# Interface mutations in a minibinder against an Acinetobacter CENP-V/GFA domain-containing protein

The target is a CENP-V/GFA domain-containing protein from Acinetobacter.

Target sequence: MMKNTPIIQQGSCTCGQSTFSVEGTPLVRFICHCQICQDIYKKPFADVVIFPEKSVKLLEADSVEFKKFRAPPAVNRGICKSCAKPVFGVMWVAPFTRFAFVPAMNLADSTQLPEAVGHVFYHRHVNEMYDGLPKVSGYVSSQLFLSQKIFKSLIQHNFSA

Starting binder sequence: DPDDERAIPGIIKFVAKQLGVSEKEAGAAVNEVVKKMRANGEPFFPLYIMFLAAARVRRRRAQ

Co-folded model of the target and the binder:
């Protein structure tokens, strides 16, 4: 059994103007070192938790602008209109399957979150990380690593009996 | 793209392992998905390939 359990909490952007609720089981947590994440978060990396989209509901829809920062495949990233910082992103992956990408820093209680599975796009890291987690470099290798973790988590959650 | 091609064997092995099917069966599904995506001009996206291939395997086995 995976250690991921259902959580219920609220989250917000840094300034508090854009709030959302989370109710559901986190699928995967990962640390992203890619340039887009560094630019958007204004930090050396982004600590991100993936949920099924249906688990995450924006409470003030007019407070957030969604946009994509690269050609497909691309996360449609919610940016707070007030502070210009990330709220959460969404991505359509397969028929009837959409994911929410929620910054761990935006959640009220990080102690309920699973351990990160590893670091991706590590060839772009600003600071060396000493946490003992896997560190995956290269675009294709990083996408494959993360895709495998997401797929495995979905299989276990969807087909657990 | 040649770099994308290098990932396909790993995708096949992973799908086969996760679904408990042969690499031959998983490979047929994965290669069909990749071929269709390329014909449609869709970008290389491993997770999407995994989902579509798994759906094809499940559908065939349910018949």

All structures and mutational effects described here come from computational modelling and scoring of the interface, and none has been measured experimentally.

## Helix 1 and the region around the start of helix 3

The first design carries F14Y, in helix 1 of the binder, and scores far below the starting sequence. F14 lies against target Q148 and F151. Tyrosine keeps both contacts and adds a hydrogen bond to the backbone of Q148, so the contacts alone do not explain the drop. Removing water from the new hydroxyl may cost more than the bond returns.

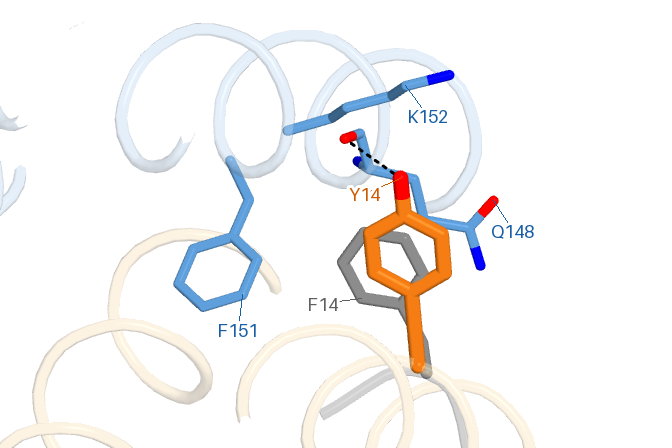
F14Y beside target Q148, F151 and K152, with the old side chain in gray, the new one in orange and target residues in blue. Each close-up shows one of several predicted models, with close polar atoms joined by dashes; some don't hold up in repeat predictions, and the text doesn't count them.

F44L, in the binder loop before helix 3, leaves predicted affinity essentially unchanged. The phenylalanine only grazes target P73 and Q143, and leucine makes no lasting contact, so the ring appears dispensable. Elsewhere, binder F14 and Q18 gain target K152, while binder P43 loses target P72. The starting sequence remains the running best.

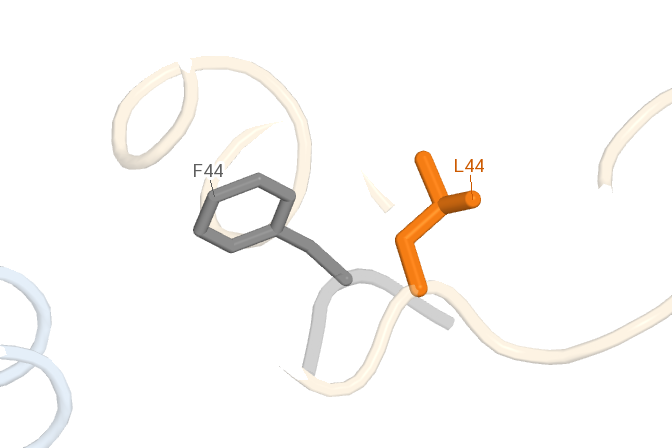
F44L, with no target residue near enough to be drawn.

When Q18M in helix 1 is combined with L47K in helix 3, computed binding goes down sharply. Binder Q18 originally touches target F151, while L47 sits among target V93, F99, S147, I150 and F151 and forms a backbone hydrogen bond to S147. The variant cannot be placed reliably on the target. A charge in this largely nonpolar pocket is the likely cause, although neither mutation is tested alone.

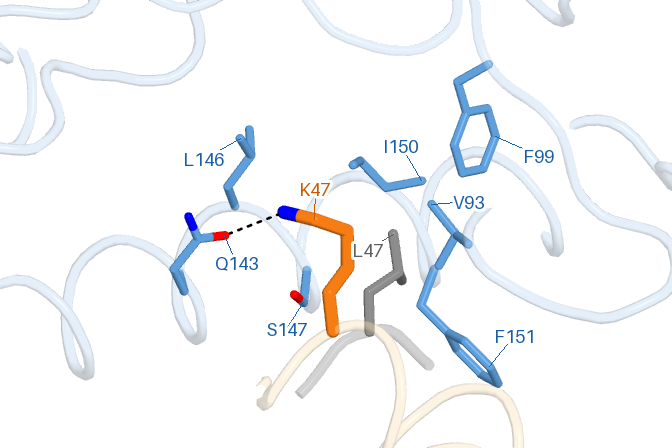
L47K among target residues including V93, F99, S147, I150 and F151.

The next design pairs F44I in the loop with Y48K in helix 3, and predicted affinity increases. Isoleucine only brushes target P73. Y48 rests on target V93 and A94, whereas lysine keeps V93 alone, plausibly using its aliphatic stem while the charge stays in water. Binder F51 loses target V93, and binder F14 and Q18 reach target K152, as they do without benefit in F44L. That neutral result hints that Y48K matters more, but does not isolate it. Both mutations enter the running best.

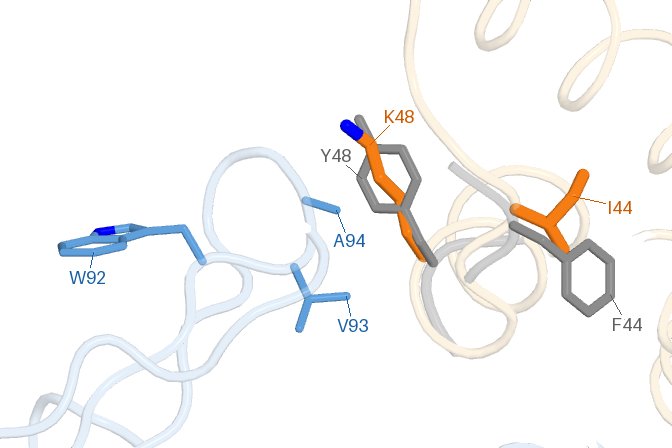
Y48K and F44I, shown with target W92, V93 and A94.

## Positions facing the target helix

On this background, F51I in helix 3 is favored by the calculation and is carried forward. The phenylalanine contacts target T97, F99, F151 and L154; isoleucine retains L154 and reaches target A161, while binder P43 loses target P72. A smaller hydrophobic side chain may fit more easily between the target's helix and strands. The exact neighbors of I51 vary between models, often including target A94, so no single contact accounts for the gain.

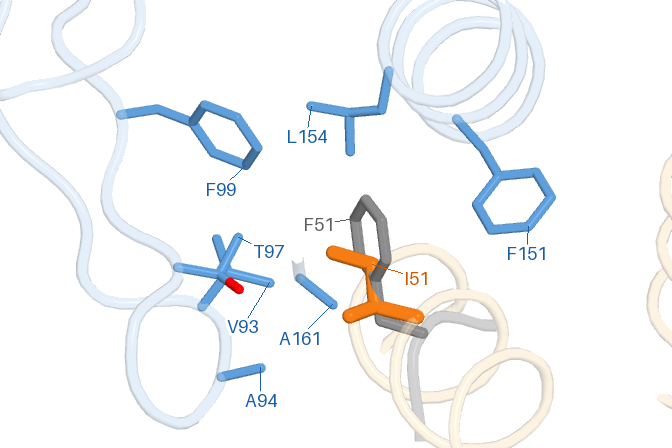
F51I with target V93, A94, T97, F99, F151, L154 and A161.

Adding F14T in helix 1 gives a design that is superior by the score and becomes the running best. Threonine preserves the packing against target Q148 and F151 and forms a hydrogen bond to Q148, and the neighboring binder V15 now reaches F151. Since tyrosine also bonds to Q148 yet fares badly, the advantage probably involves threonine's small size, which may let helix 1 settle closer.

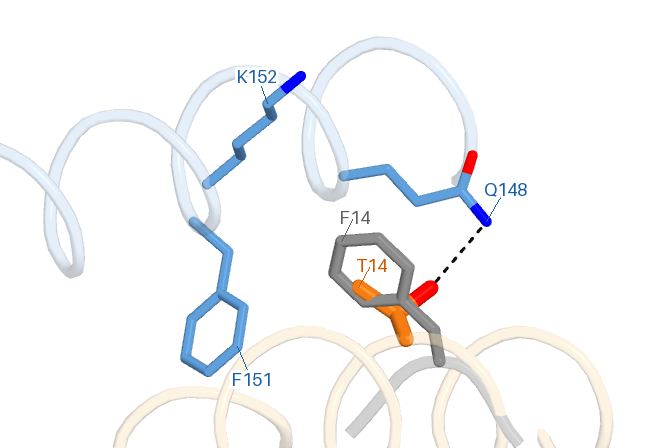
F14T beside target Q148, F151 and K152.

R6M in helix 1, made together with L47R in helix 3, is strongly disfavored by the calculation. Binder R6 has only a glancing contact with target V140, whereas L47 fills the pocket lined by target V93, F99, I150 and F151. No dependable bound arrangement emerges for the variant. Both designs with a positive charge at position 47 thus behave alike, suggesting that the pocket needs a nonpolar occupant, though each carries a second mutation.

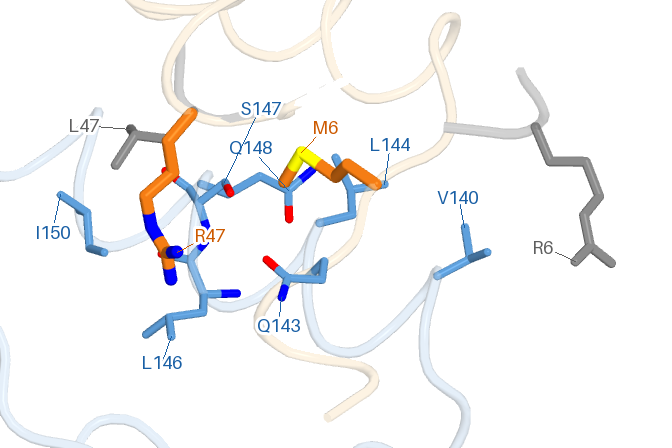
L47R and R6M laid onto the earlier design's pose, with target residues including V140, L144, S147 and I150.

With G10A in helix 1, the design scores level with the running best and is not retained. Glycine scarcely reaches target L144 and Q148, while the added methyl group rests on L144. Binder I51 also exchanges target A94 for F99. Alanine generally suits a helix better than glycine, but neither this nor the added contact registers.

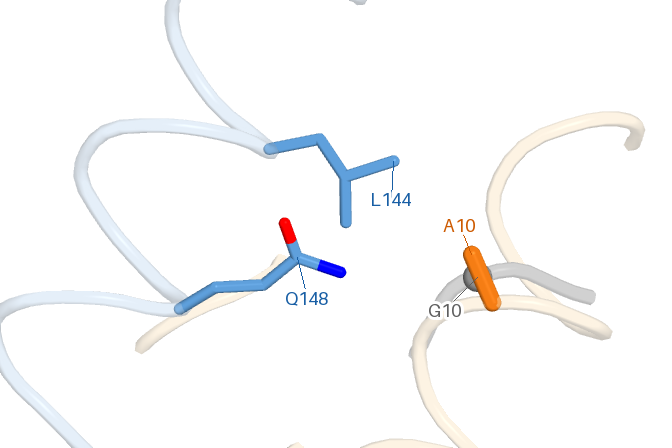
G10A next to target L144 and Q148.

Combining the reversion T14F with F45N, in the loop before helix 3, decreases predicted affinity. F14 still meets target Q148 and F151 but lacks the hydrogen bond, and binder V15 and I51 lose target F151 and A94, respectively. F45 covers a nonpolar patch of target P73, M91 and V93, of which asparagine only skims P73. The reversion undoes an earlier gain, so any separate cost of uncovering this patch is plausible but unproven.

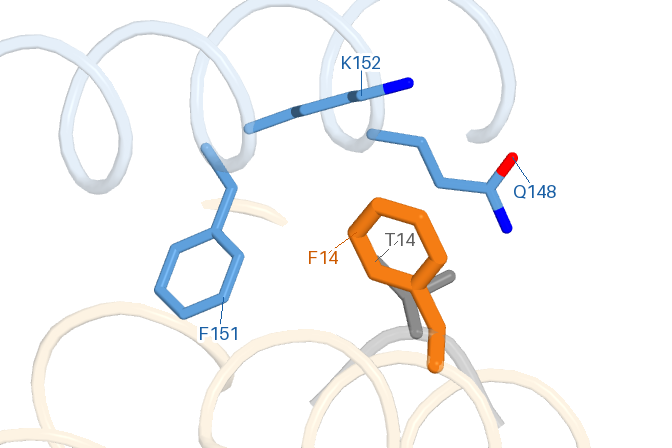
T14F beside target Q148, F151 and K152.

Computed binding holds steady when helix 1 receives I11V. Both side chains make only marginal contact with target L144, so shortening the residue by one carbon presumably removes little from the interface. The running best keeps I11.

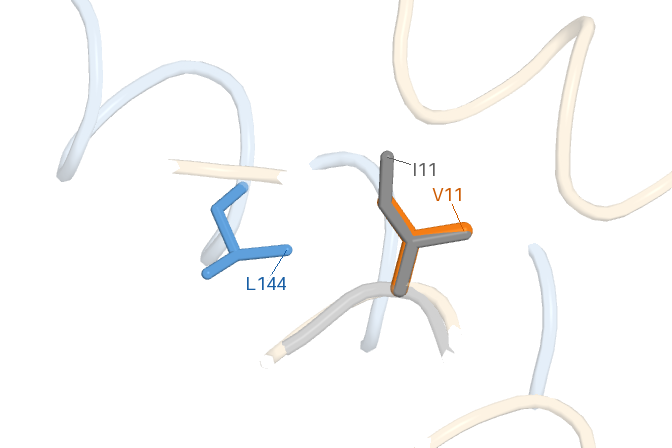
I11V near target L144.

## The binder's amino terminus and helices 1 and 3

A design with D1V at the amino terminus and G10Y in helix 1 scores about the same as the running best. Residue 1 has no stable target contact in either form. Tyrosine lies against target L144, as alanine does, and binder I51 loses target A94. Position 10 seems open enough to accept very different sizes without rewarding them, and neither mutation is kept.

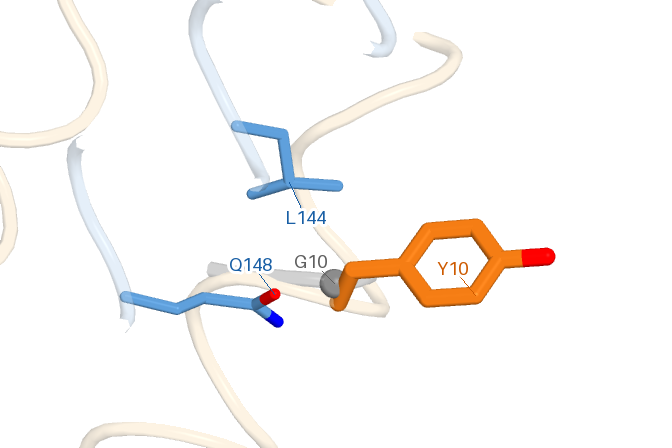
G10Y next to target L144 and Q148.

P2Y, in the amino-terminal loop, is neither favored nor disfavored by the calculation. Proline has no persistent partner on the target, whereas tyrosine reaches target R70, P73, F121 and Q143. These added contacts do not explain the flat result, though a flexible chain end may hold them only loosely. The mutation is set aside.

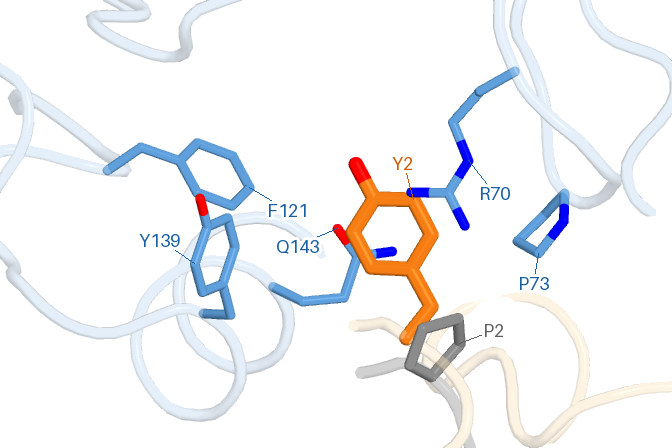
P2Y with target R70, P73, F121, Y139 and Q143.

Reversing the charge of the first side chain with D1K has no appreciable effect on predicted affinity. Neither aspartate nor lysine engages the target steadily, consistent with a residue that faces solvent. The running best is unchanged.

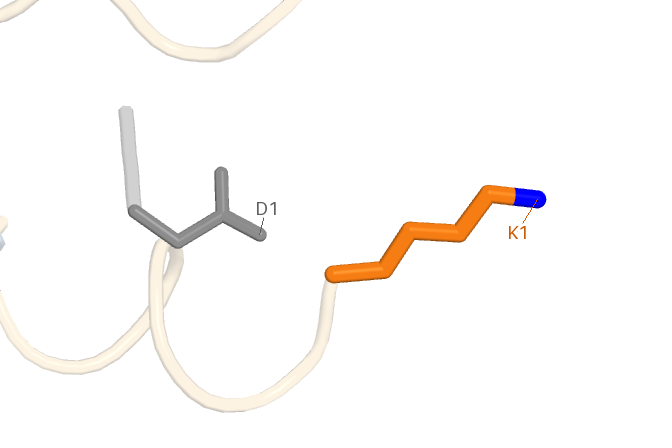
D1K with the old binder laid onto the new pose and no target residue close enough to be drawn.

M50N, in helix 3, is far inferior by the score. Methionine lies across target S147, Q148 and F151; asparagine instead touches target L144 and S147 and forms a hydrogen bond to the latter. The binder shifts, bringing its A7, I11 and Q18 against target V140, L144 and Q148, respectively. Meanwhile binder T14 loses its bond to Q148, and both T14 and V15 leave target F151. The long, flexible, nonpolar methionine appears to maintain an arrangement that the new contacts cannot replace.

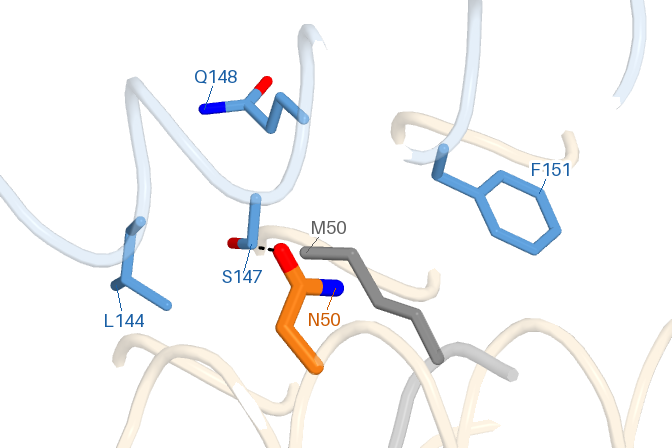
M50N against target L144, S147, Q148 and F151.

After the conservative mutation D4E in the amino-terminal loop, computed binding stays where it was. Glutamate keeps the charge and adds length, but like aspartate it only grazes target V140. D4 is retained.

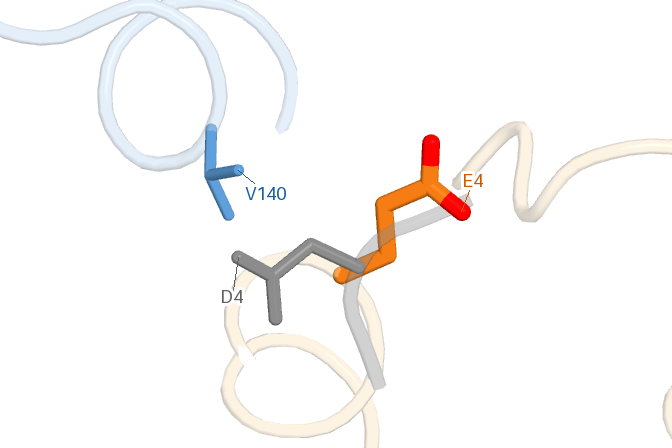
D4E near target V140.

L19I, in helix 1, scores on a par with the running best and is not adopted. Leucine rests on target F151 and I155, which the β-branched isomer hardly reaches. Binder T14 also loses target F151, and binder I51 loses target A94. The interface seems able to absorb this much loosening.

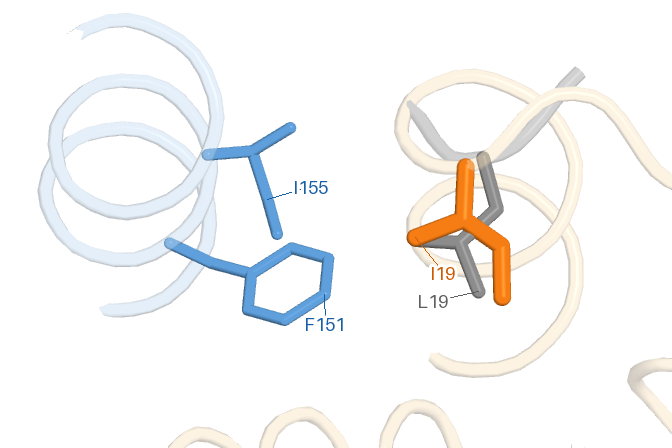
L19I beside target F151 and I155.

With T14Q in helix 1 and M50F in helix 3, predicted affinity decreases greatly. Glutamine keeps a hydrogen bond to target Q148 but gives up threonine's packing, and phenylalanine contacts target L144, S147 and Q148 while missing F151. The binder again shifts: its D4 bonds to target Y139, and its A7 and I11 meet target V140 and L144. Binder V15 and Q18 lose target F151, and Q18 also loses K152. The resemblance to M50N suggests that shape at position 50 matters as well as hydrophobicity, although T14Q may contribute.

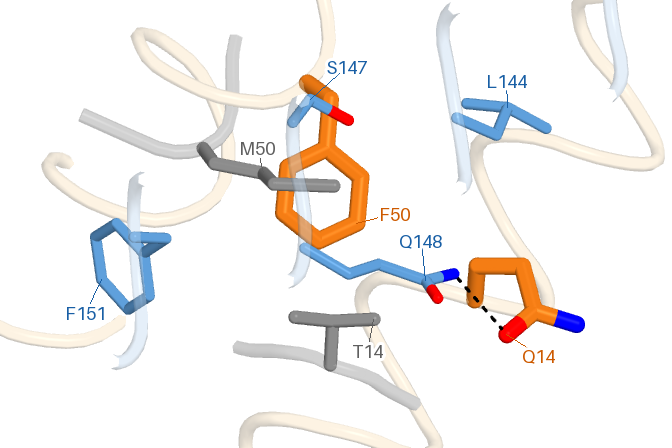
M50F and T14Q with target L144, S147, Q148 and F151.

D1Q places a neutral amide at the amino terminus and makes no clear difference to the score. Glutamine, like aspartate, valine and lysine here, finds no steady contact with the target, and it is not carried forward.

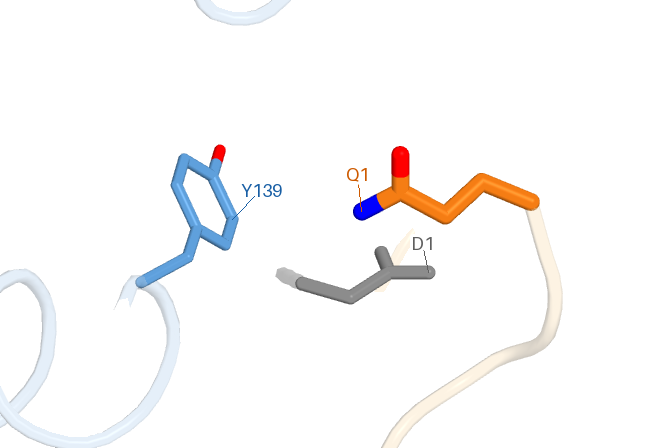
D1Q with the old binder laid onto the new pose, shown with target Y139.

## The interface as a whole

The best design overall carries F14T, F44I, Y48K and F51I. It scores far above the starting sequence, and its interface is predicted with confidence.

Best binder sequence: DPDDERAIPGIIKTVAKQLGVSEKEAGAAVNEVVKKMRANGEPIFPLKIMILAAARVRRRRAQ

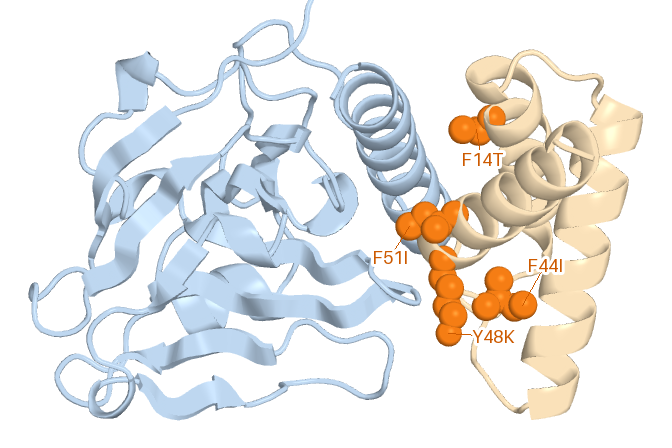
The whole final complex, with the target in pale blue, the binder in pale orange and side chains that differ from the start as orange spheres.

The predictions favor a binder that surrounds target F151 and covers the nonpolar surface between its helix and the adjacent strands. In binder helix 3, this means leucine at 47 for the pocket, flexible methionine at 50 across target S147, Q148 and F151, and isoleucine in preference to phenylalanine at 51. Binder A54, which is never varied, also touches F151. On the strand side, the favored design keeps aromatic F45 over target P73, M91 and V93, and carries I44 and K48, which are supported only as a pair. In helix 1, small, polar threonine is preferred at 14, where it bonds to target Q148, while binder V15, Q18 and L19 complete the enclosure of F151.

The calculations argue against tyrosine at 14 and asparagine at 50. From paired mutations, they also caution against a positive charge at 47, an aromatic ring at 50 and a small polar residue at 45. Changes at binder positions 1, 2, 4, 10 and 11 offer little, even when they add contacts, and designs that shift toward target V140 and L144 at the expense of F151 have much lower predicted affinity.